Designing an antibody against a Lachnospiraceae HPr domain

A lone arginine on a strand stood out at this site, which was otherwise mostly helical, with exposed phenylalanines and leucines beside a few polar residues. It belonged to our target, an HPr domain-containing protein from Lachnospiraceae.

Here is the target sequence: METVKISIPDSEAVNDFVNKTSSFSFDLNLGRGSRIVDAKSFLGVLFLGIGNVCDLSAPKEYMHLVEEKLGEYVVKSASKAS

We began from this antibody Fv: VH: QVQLQESGPGLVKPSETLSLTCTVSGGSISGPFYSWGWIRQPPGKGLEWIGSIFATGRAAYNPSLKSRVTISVDTSKNQFSLKMNSMTAADTAVYYCARQNYQEDEDDEDEIIGSIDYWGQGTLVTVSS VL: QSALTQPPSVSGAPGQRVAISCTGSSADSRFFSNVHWYQQLPRTAPKLLIYGNTKRASGVPDRFSGSQSGTSASLVITGLQPEDEADYFCQSLDKDNLISVFGTGTKVTVL

Here is the predicted structure of the unmutated complex.
Amino acid sequence: METVKISIPDSEAVNDFVNKTSSFSFDLNLGRGSRIVDAKSFLGVLFLGIGNVCDLSAPKEYMHLVEEKLGEYVVKSASKAS
Amino acid sequence: QVQLQESGPGLVKPSETLSLTCTVSGGSISGPFYSWGWIRQPPGKGLEWIGSIFATGRAAYNPSLKSRVTISVDTSKNQFSLKMNSMTAADTAVYYCARQNYQEDEDDEDEIIGSIDYWGQGTLVTVSS
Amino acid sequence: QSALTQPPSVSGAPGQRVAISCTGSSADSRFFSNVHWYQQLPRTAPKLLIYGNTKRASGVPDRFSGSQSGTSASLVITGLQPEDEADYFCQSLDKDNLISVFGTGTKVTVL
Repeated sequence: METVKISIPDSEAVNDFVNKTSSFSFDLNLGRGSRIVDAKSFLGVLFLGIGNVCDLSAPKEYMHLVEEKLGEYVVKSASKAS
Repeated sequence: QVQLQESGPGLVKPSETLSLTCTVSGGSISGPFYSWGWIRQPPGKGLEWIGSIFATGRAAYNPSLKSRVTISVDTSKNQFSLKMNSMTAADTAVYYCARQNYQEDEDDEDEIIGSIDYWGQGTLVTVSS
Repeated sequence: QSALTQPPSVSGAPGQRVAISCTGSSADSRFFSNVHWYQQLPRTAPKLLIYGNTKRASGVPDRFSGSQSGTSASLVITGLQPEDEADYFCQSLDKDNLISVFGTGTKVTVL
């Protein structure tokens, strides 16, 4: 399992995000701190994801598909100091 | 203080389509933690959930009815609607519109509730020639 | 649909305790993470009575209480009053599919 940081800004984005995650044949999880939900669950993502940076987990062999399909939600690290 | 009111015909002919509208007042249809649903009750029988819709357009339906049901939302009119095709006498019932609230309390962000906290008064729909 | 089963009727004298069960099939114990209860007085719409297994809706007397254990939920009315004569329904949510299911309903008769 690999992770990528994602951010979902509002309920319209939750709807789009879950539509896209539901198209995958493999399991995905969304985490924030100790809380983990199924990334294909509309209510789970709605309650966990709006306004927060979350960890999206998927099998390593499929992570390229996740980043391709969900790229607009992937948090790009800002240059941090150094 | 939220109120829901059903409107539509009380009589539908067999094989035709039922069309009902629910008007929401005293609150907005657009909140992210509400869905707007339809429930029916045949005379003298129990409650059957038909389906629900979020303001974003995401809908869910009772699997036994979903081939003939469409629920839609019009946020500009603060309304949502039910369309049910191929009506038969078995579809004679009181039809309620309702609000399903997924976040009743804000004291626990992880707890998904999903109670139906507001109901319309109901409208009788009779299917008869 | 037989996901949530309730007894068809229960009865009690004024002041007595009655309990209404809401049970799922053995395959669907997760339906009991949050059970809600509705009271339907004669010829009226249902109203929310108990939500989240145990929490009373606004204005509901404390003689109404809910509980949940395993594959079963229960609504208890203590100090039964004549005005409690109504139909009572449980309801649960399949959170993954956004599907709601009502119980079969229980008629409470006050003797």

Nothing here was measured; every structure and outcome was computed. I'll mark the binder's heavy and light chains H: and L:, numbering each sequentially, and leave target residues unprefixed. Each round made its swaps on the incumbent, the best design so far.

Round 1. We started with H:Pro32→Trp/H:Thr56→Leu/H:Glu111→Ile. The proline had grazed Ser11 and Leu46, the threonine rested on Ser11 and Glu12, and the glutamate brushed Phe47. I'd call the trio a predicted loser for binding. The tryptophan pressed on Ser11 and Leu46, the leucine met Ser11, Asn15 and Phe42, and the isoleucine found no partner. Perhaps the bulk was awkward, but no single swap could be blamed.

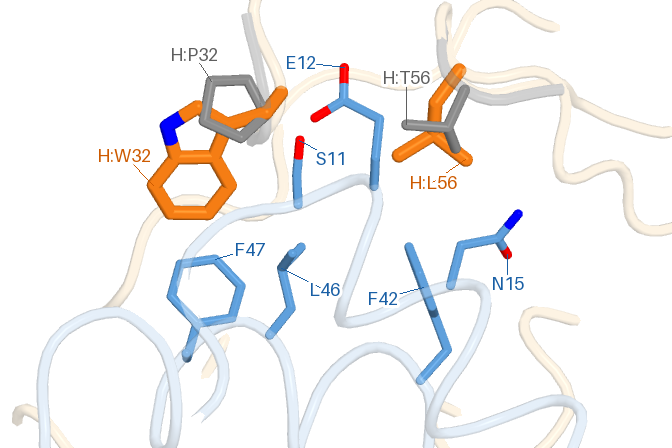
H:Thr56→Leu/H:Pro32→Trp, with old side chains gray, new ones orange, and target residues, including Ser11, Phe42 and Leu46, blue. These views use one predicted model apiece and draw its polar contacts as dashes; the text follows the consensus of the predictions, so the two can differ.

Round 2. Next came H:Glu104→Leu/H:Glu109→Asp/H:Asp110→Gly, in the third heavy loop. The first had no lasting contact, while the other two formed salt bridges with Arg35. Introducing these swaps sharply lowered predicted affinity. The variant could not be placed reliably, so I can only suspect the cost of shortening one acid while removing two others.

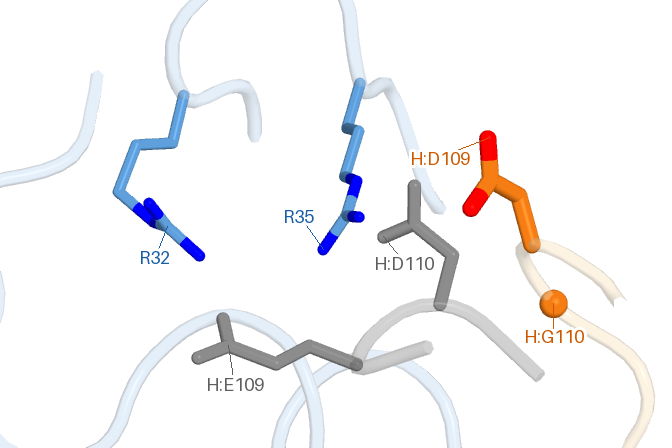
H:Asp110→Gly/H:Glu109→Asp beside target Arg32 and Arg35.

Round 3. This round tried H:Arg58→Leu/H:Asp110→Gln/L:Leu98→Ile. The arginine had hydrogen-bonded to Asn15 and Asn19 and leaned on Phe42, the aspartate paired with Arg35, and the leucine covered Phe42 and Leu43. Under these swaps, modelled binding was far worse. No dependable complex emerged. Leucine cannot supply arginine's hydrogen bonds, which may have contributed.

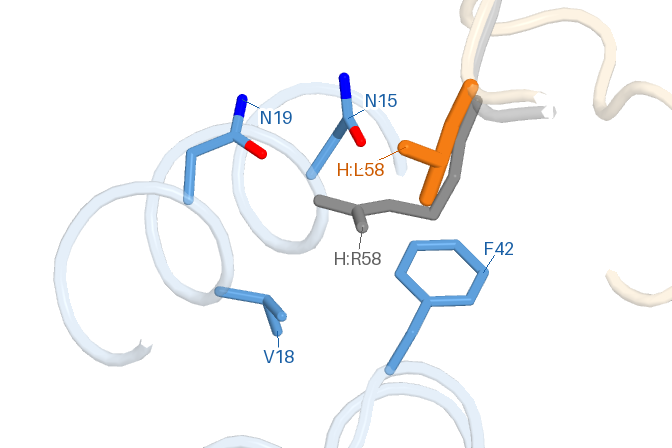
H:Arg58→Leu, overlaid on the earlier pose, with target Asn15, Val18, Asn19 and Phe42.

Round 4. L:Asp96→Gly removed a side chain that just reached Ser41. With it, the binder was expected to bind less tightly. Glycine held no stable contact. So faint a touch hardly explained the result; the aspartate may also have steadied its loop.

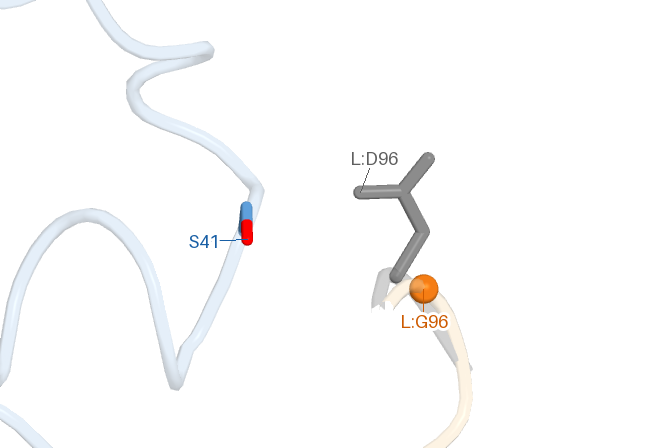
L:Asp96→Gly near target Ser41.

Round 5. H:Pro32→Trp/H:Thr56→Ser/L:Leu98→Ile revisited the proline near Ser11 and Leu46, the threonine on Ser11 and Glu12, and the leucine on Phe42 and Leu43. Computed binding by this variant trailed the incumbent's by a wide margin. Its placement was uncertain. The tryptophan and isoleucine had each appeared in an earlier loser, though neither alone.

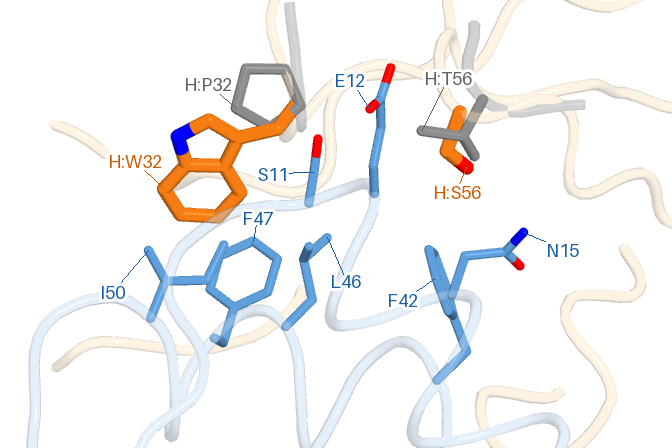
H:Pro32→Trp/H:Thr56→Ser among target residues including Ser11, Glu12 and Leu46.

Round 6. Then came H:Thr56→Val/H:Glu104→Pro. The threonine lay against Ser11 and Glu12, and the glutamate had no regular partner. This form was predicted to grip the target more tightly, and became the incumbent. Valine kept both contacts and added Asn15 and Phe42, while proline took over from H:Gln103 against Phe47. Trading a hydroxyl for a methyl and an acid for a nonpolar ring plausibly suited those phenylalanines, though the credit could not be divided.

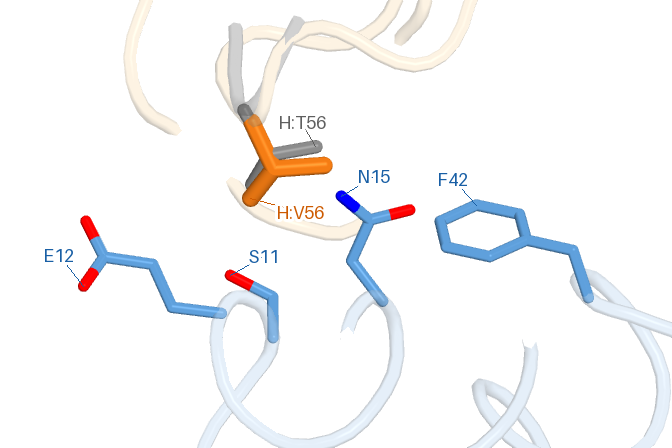
H:Thr56→Val with target Ser11, Glu12, Asn15 and Phe42.

Round 7. In H:Pro32→Ala/L:Ser29→Ile/L:Val35→Ile, only the proline had reached the target, skimming Ser11 and Leu46. I'd call this set a predicted winner, and it was carried forward. Alanine skimmed the same pair, neither isoleucine engaged, and H:Glu109 lost its salt bridge to Arg35. The contacts did not explain the gain.

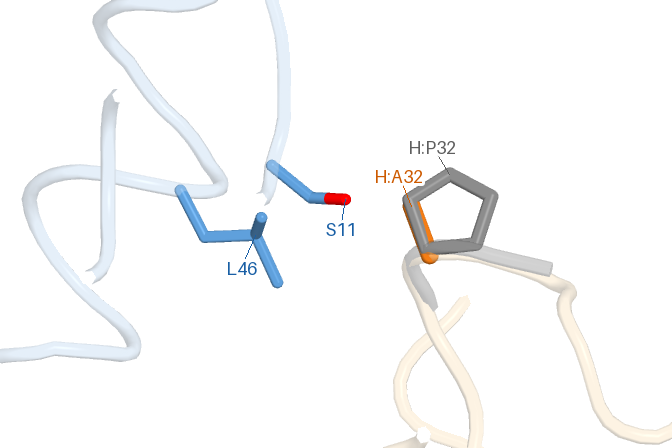
H:Pro32→Ala beside target Ser11 and Leu46.

Round 8. H:Asn101→Arg changed a residue with no persistent target contact. Introducing it raised predicted affinity, giving us a new incumbent. The arginine did not engage either, but its neighbours shifted. H:Tyr102 settled against Phe47, H:Glu109 replaced H:Asp110 in the bridge to Arg35, and H:Ile112 left Leu43. I'd infer that a positive charge reorganized this very acidic loop.

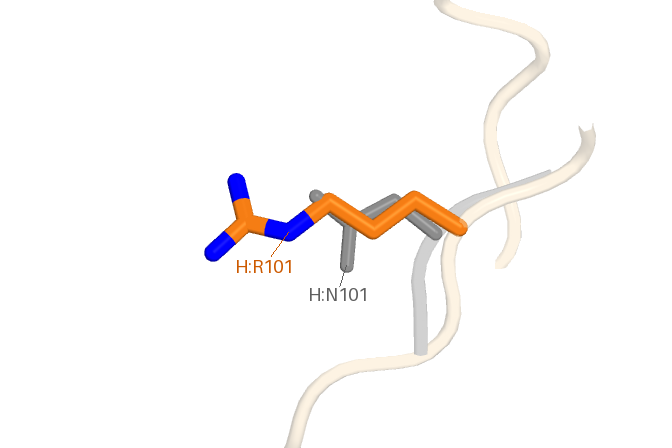
H:Asn101→Arg, with no target residue close enough to draw.

Round 9. H:Phe54→Tyr/H:Arg58→Asn altered the second heavy loop. The phenylalanine sat on Phe42 and Leu43; the arginine hydrogen-bonded to Asn15 and Asn19 and lay along Val18 and Phe42. Under this pair, predicted binding was much worse. There was no trustworthy structure to inspect. Asparagine may have been too short, or tyrosine's hydroxyl unwelcome on a greasy surface.

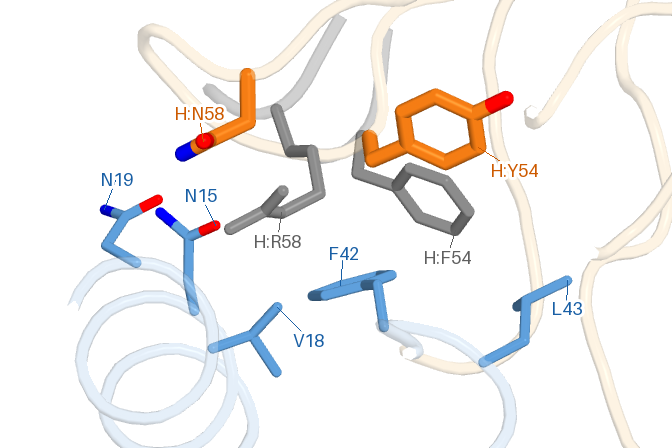
H:Arg58→Asn/H:Phe54→Tyr, overlaid on the earlier pose, near target Asn15, Asn19, Phe42 and Leu43.

Round 10. H:Arg58→Val changed only that arginine, whose hydrogen bonds reached Asn19 and both the backbone and side chain of Asn15. With valine, the binder was expected to bind far less tightly. Valine still touched Asn15 and Phe42, and H:Val56 gained a backbone hydrogen bond to Asn15, but the arginine's bonds and its Val18 contact vanished. Nonpolar contact apparently could not substitute for a long hydrogen-bond donor.

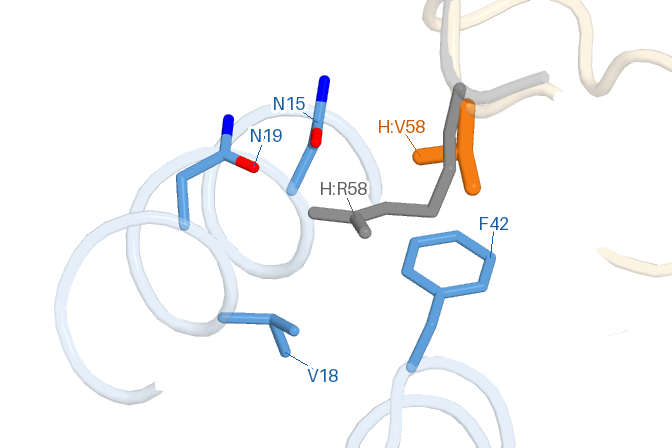
H:Arg58→Val with target Asn15, Val18, Asn19 and Phe42.

Round 11. H:Asp110→Gly/H:Glu111→Asp replaced two acids that by now had no firm target contact. Modelled binding resembled that of the incumbent, which stayed. Neither replacement engaged, although H:Ile112 regained Leu43. The same glycine had featured in round 2, but here the aspartate had no salt bridge to lose, which may be why its removal was tolerated.

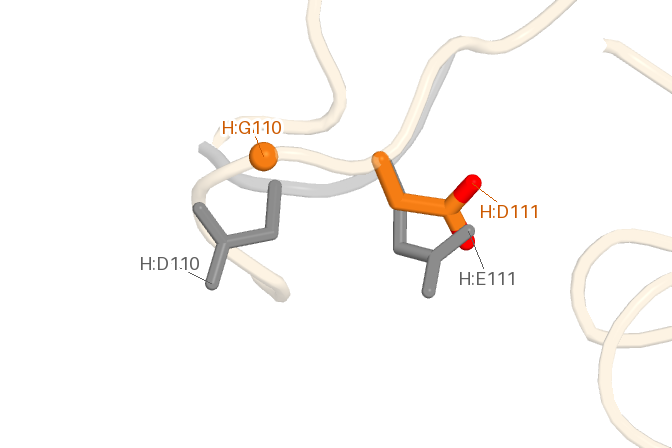
H:Asp110→Gly/H:Glu111→Asp, with the target too distant to draw.

Round 12. L:Ala57→Pro fell in the second light loop, where alanine had no hold on the target. The proline form was predicted to grip about as tightly, and was not kept. It also stayed out of the interface, presumably why little changed.

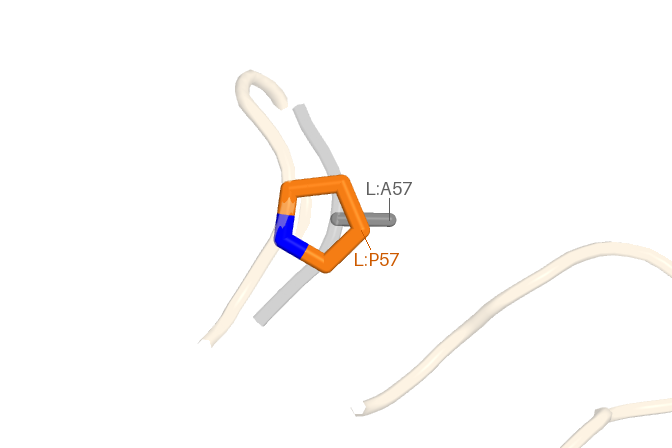
L:Ala57→Pro, with no target residue in range.

Round 13. H:Ile112→Met/L:Asp96→Asn replaced an isoleucine resting on Phe47 and the aspartate grazing Ser41. On the prediction, I'd call this pair a loser. Neither newcomer maintained its contact. Flexible methionine may have fitted Phe47 poorly, but recall that round 4 also removed this aspartate's charge, so either swap could have been responsible.

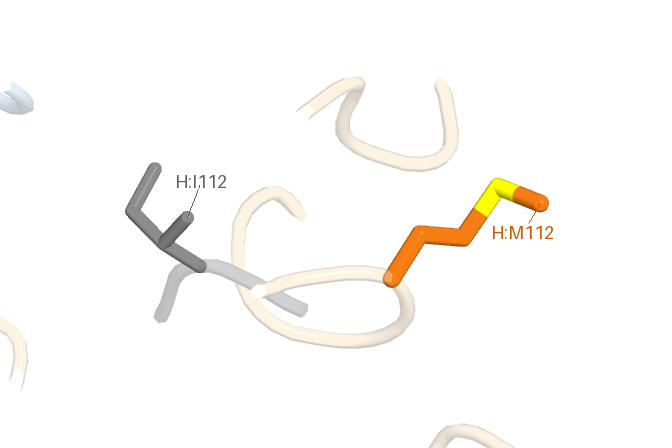
H:Ile112→Met, with the old binder overlaid on the new pose and no target residue near enough to draw.

Round 14. For L:Ser33→Lys/L:Lys95→Pro, the serine had no settled contact and the outgoing lysine only brushed Leu43. Introducing them left predicted affinity about level, and the incumbent stood. Proline brushed Leu43 too, and the new lysine found no partner. Notice that H:Glu109 let go of Arg35, suggesting that this bridge was dispensable here.

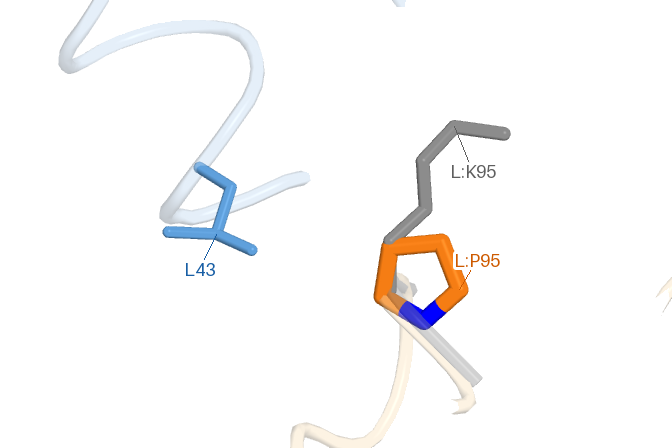
L:Lys95→Pro beside target Leu43.

Round 15. H:Phe33→Leu/H:Tyr102→Ser/H:Pro104→Asp changed three residues surrounding Phe47, with the phenylalanine also on Leu46 and the tyrosine on Leu43. Under these swaps, computed binding was far worse. No reliable arrangement was found. Removing two aromatic rings and adding a charge probably spoiled the cover over this hydrophobic patch.

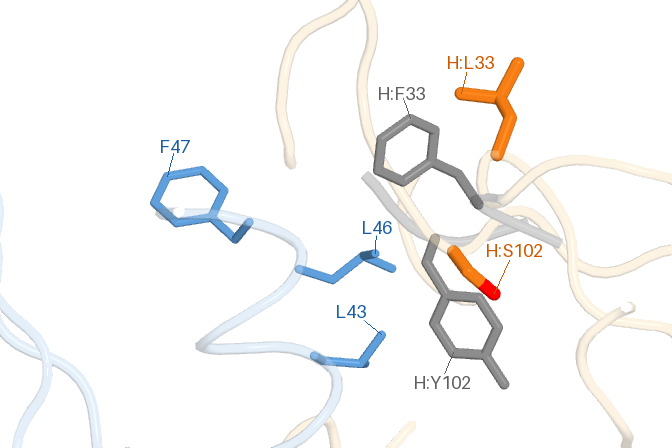
H:Tyr102→Ser/H:Phe33→Leu with target Leu43, Leu46 and Phe47.

Round 16. L:Asn34→Gly removed a side chain with no sustained target contact. With glycine, the binder was expected to bind about as tightly, so the incumbent remained. No contact appeared, and the asparagine seemed to have contributed little.

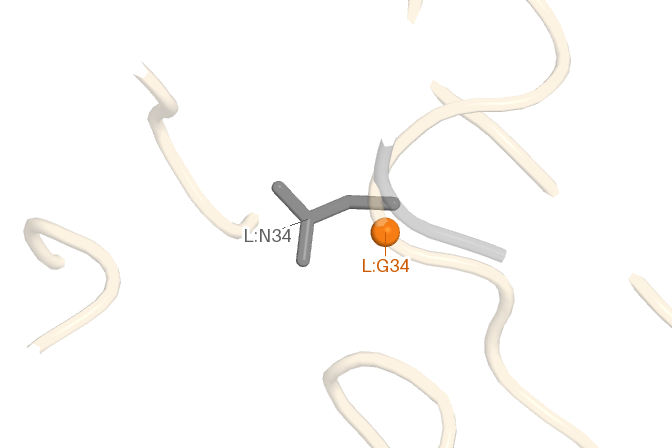
L:Asn34→Gly, with no target residue nearby to show.

Round 17. H:Ile116→Phe/L:Asn97→Ser changed a residue in each chain's third loop, neither consistently touching the target. Predicted binding resembled the incumbent's, and the pair was left behind. The replacements made no lasting contact either, so the added ring apparently had nothing to act on.

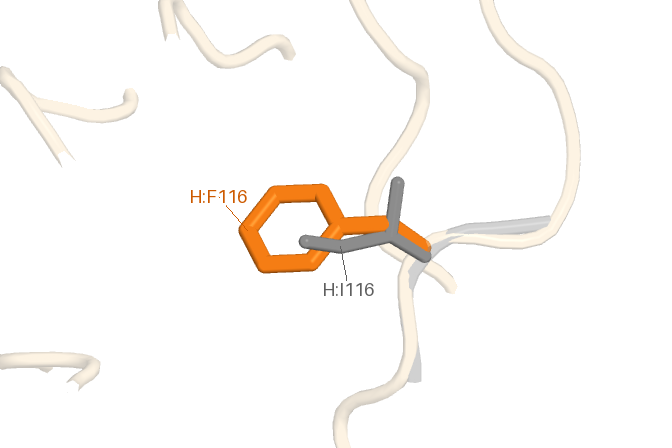
H:Ile116→Phe, with the target beyond drawing range.

The best design overall was therefore the one from round 8, predicted to bind far better than the start, with a confidently modelled interface. It carried H:Pro32→Ala/H:Thr56→Val/H:Asn101→Arg/H:Glu104→Pro/L:Ser29→Ile/L:Val35→Ile.

Here is its sequence: VH: QVQLQESGPGLVKPSETLSLTCTVSGGSISGAFYSWGWIRQPPGKGLEWIGSIFAVGRAAYNPSLKSRVTISVDTSKNQFSLKMNSMTAADTAVYYCARQRYQPDEDDEDEIIGSIDYWGQGTLVTVSS VL: QSALTQPPSVSGAPGQRVAISCTGSSADIRFFSNIHWYQQLPRTAPKLLIYGNTKRASGVPDRFSGSQSGTSASLVITGLQPEDEADYFCQSLDKDNLISVFGTGTKVTVL

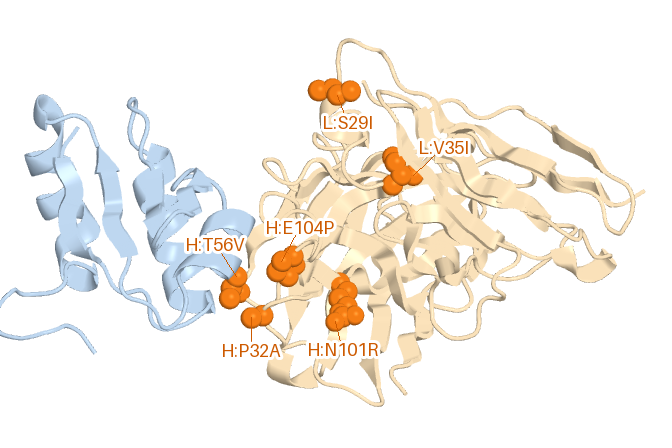
The whole final complex, with the target pale blue, the binder pale orange, and side chains changed from the start as orange spheres.

So what did this target want? The predictions favored nonpolar cover for Phe42, Leu43, Leu46 and Phe47: aromatic rings at H:Phe33, H:Phe54 and H:Tyr102, supported by aliphatic side chains at H:Val56, H:Pro104, H:Ile112 and L:Leu98. Those preferences came from combined swaps. The clearest single case was H:Arg58, long enough to lie across Val18 and Phe42 while hydrogen-bonding to Asn15 and Asn19. Single swaps also favored H:Arg101, probably for shaping its loop, and L:Asp96 near Ser41. H:Glu109 offered an acid to the conspicuous Arg35, though that bridge seemed optional.

The predictions argued against shortening H:Arg58, stripping rings or adding charge around Phe47, and replacing L:Asp96, and more tentatively against tryptophan in place of H:Ala32 or isoleucine in place of L:Leu98.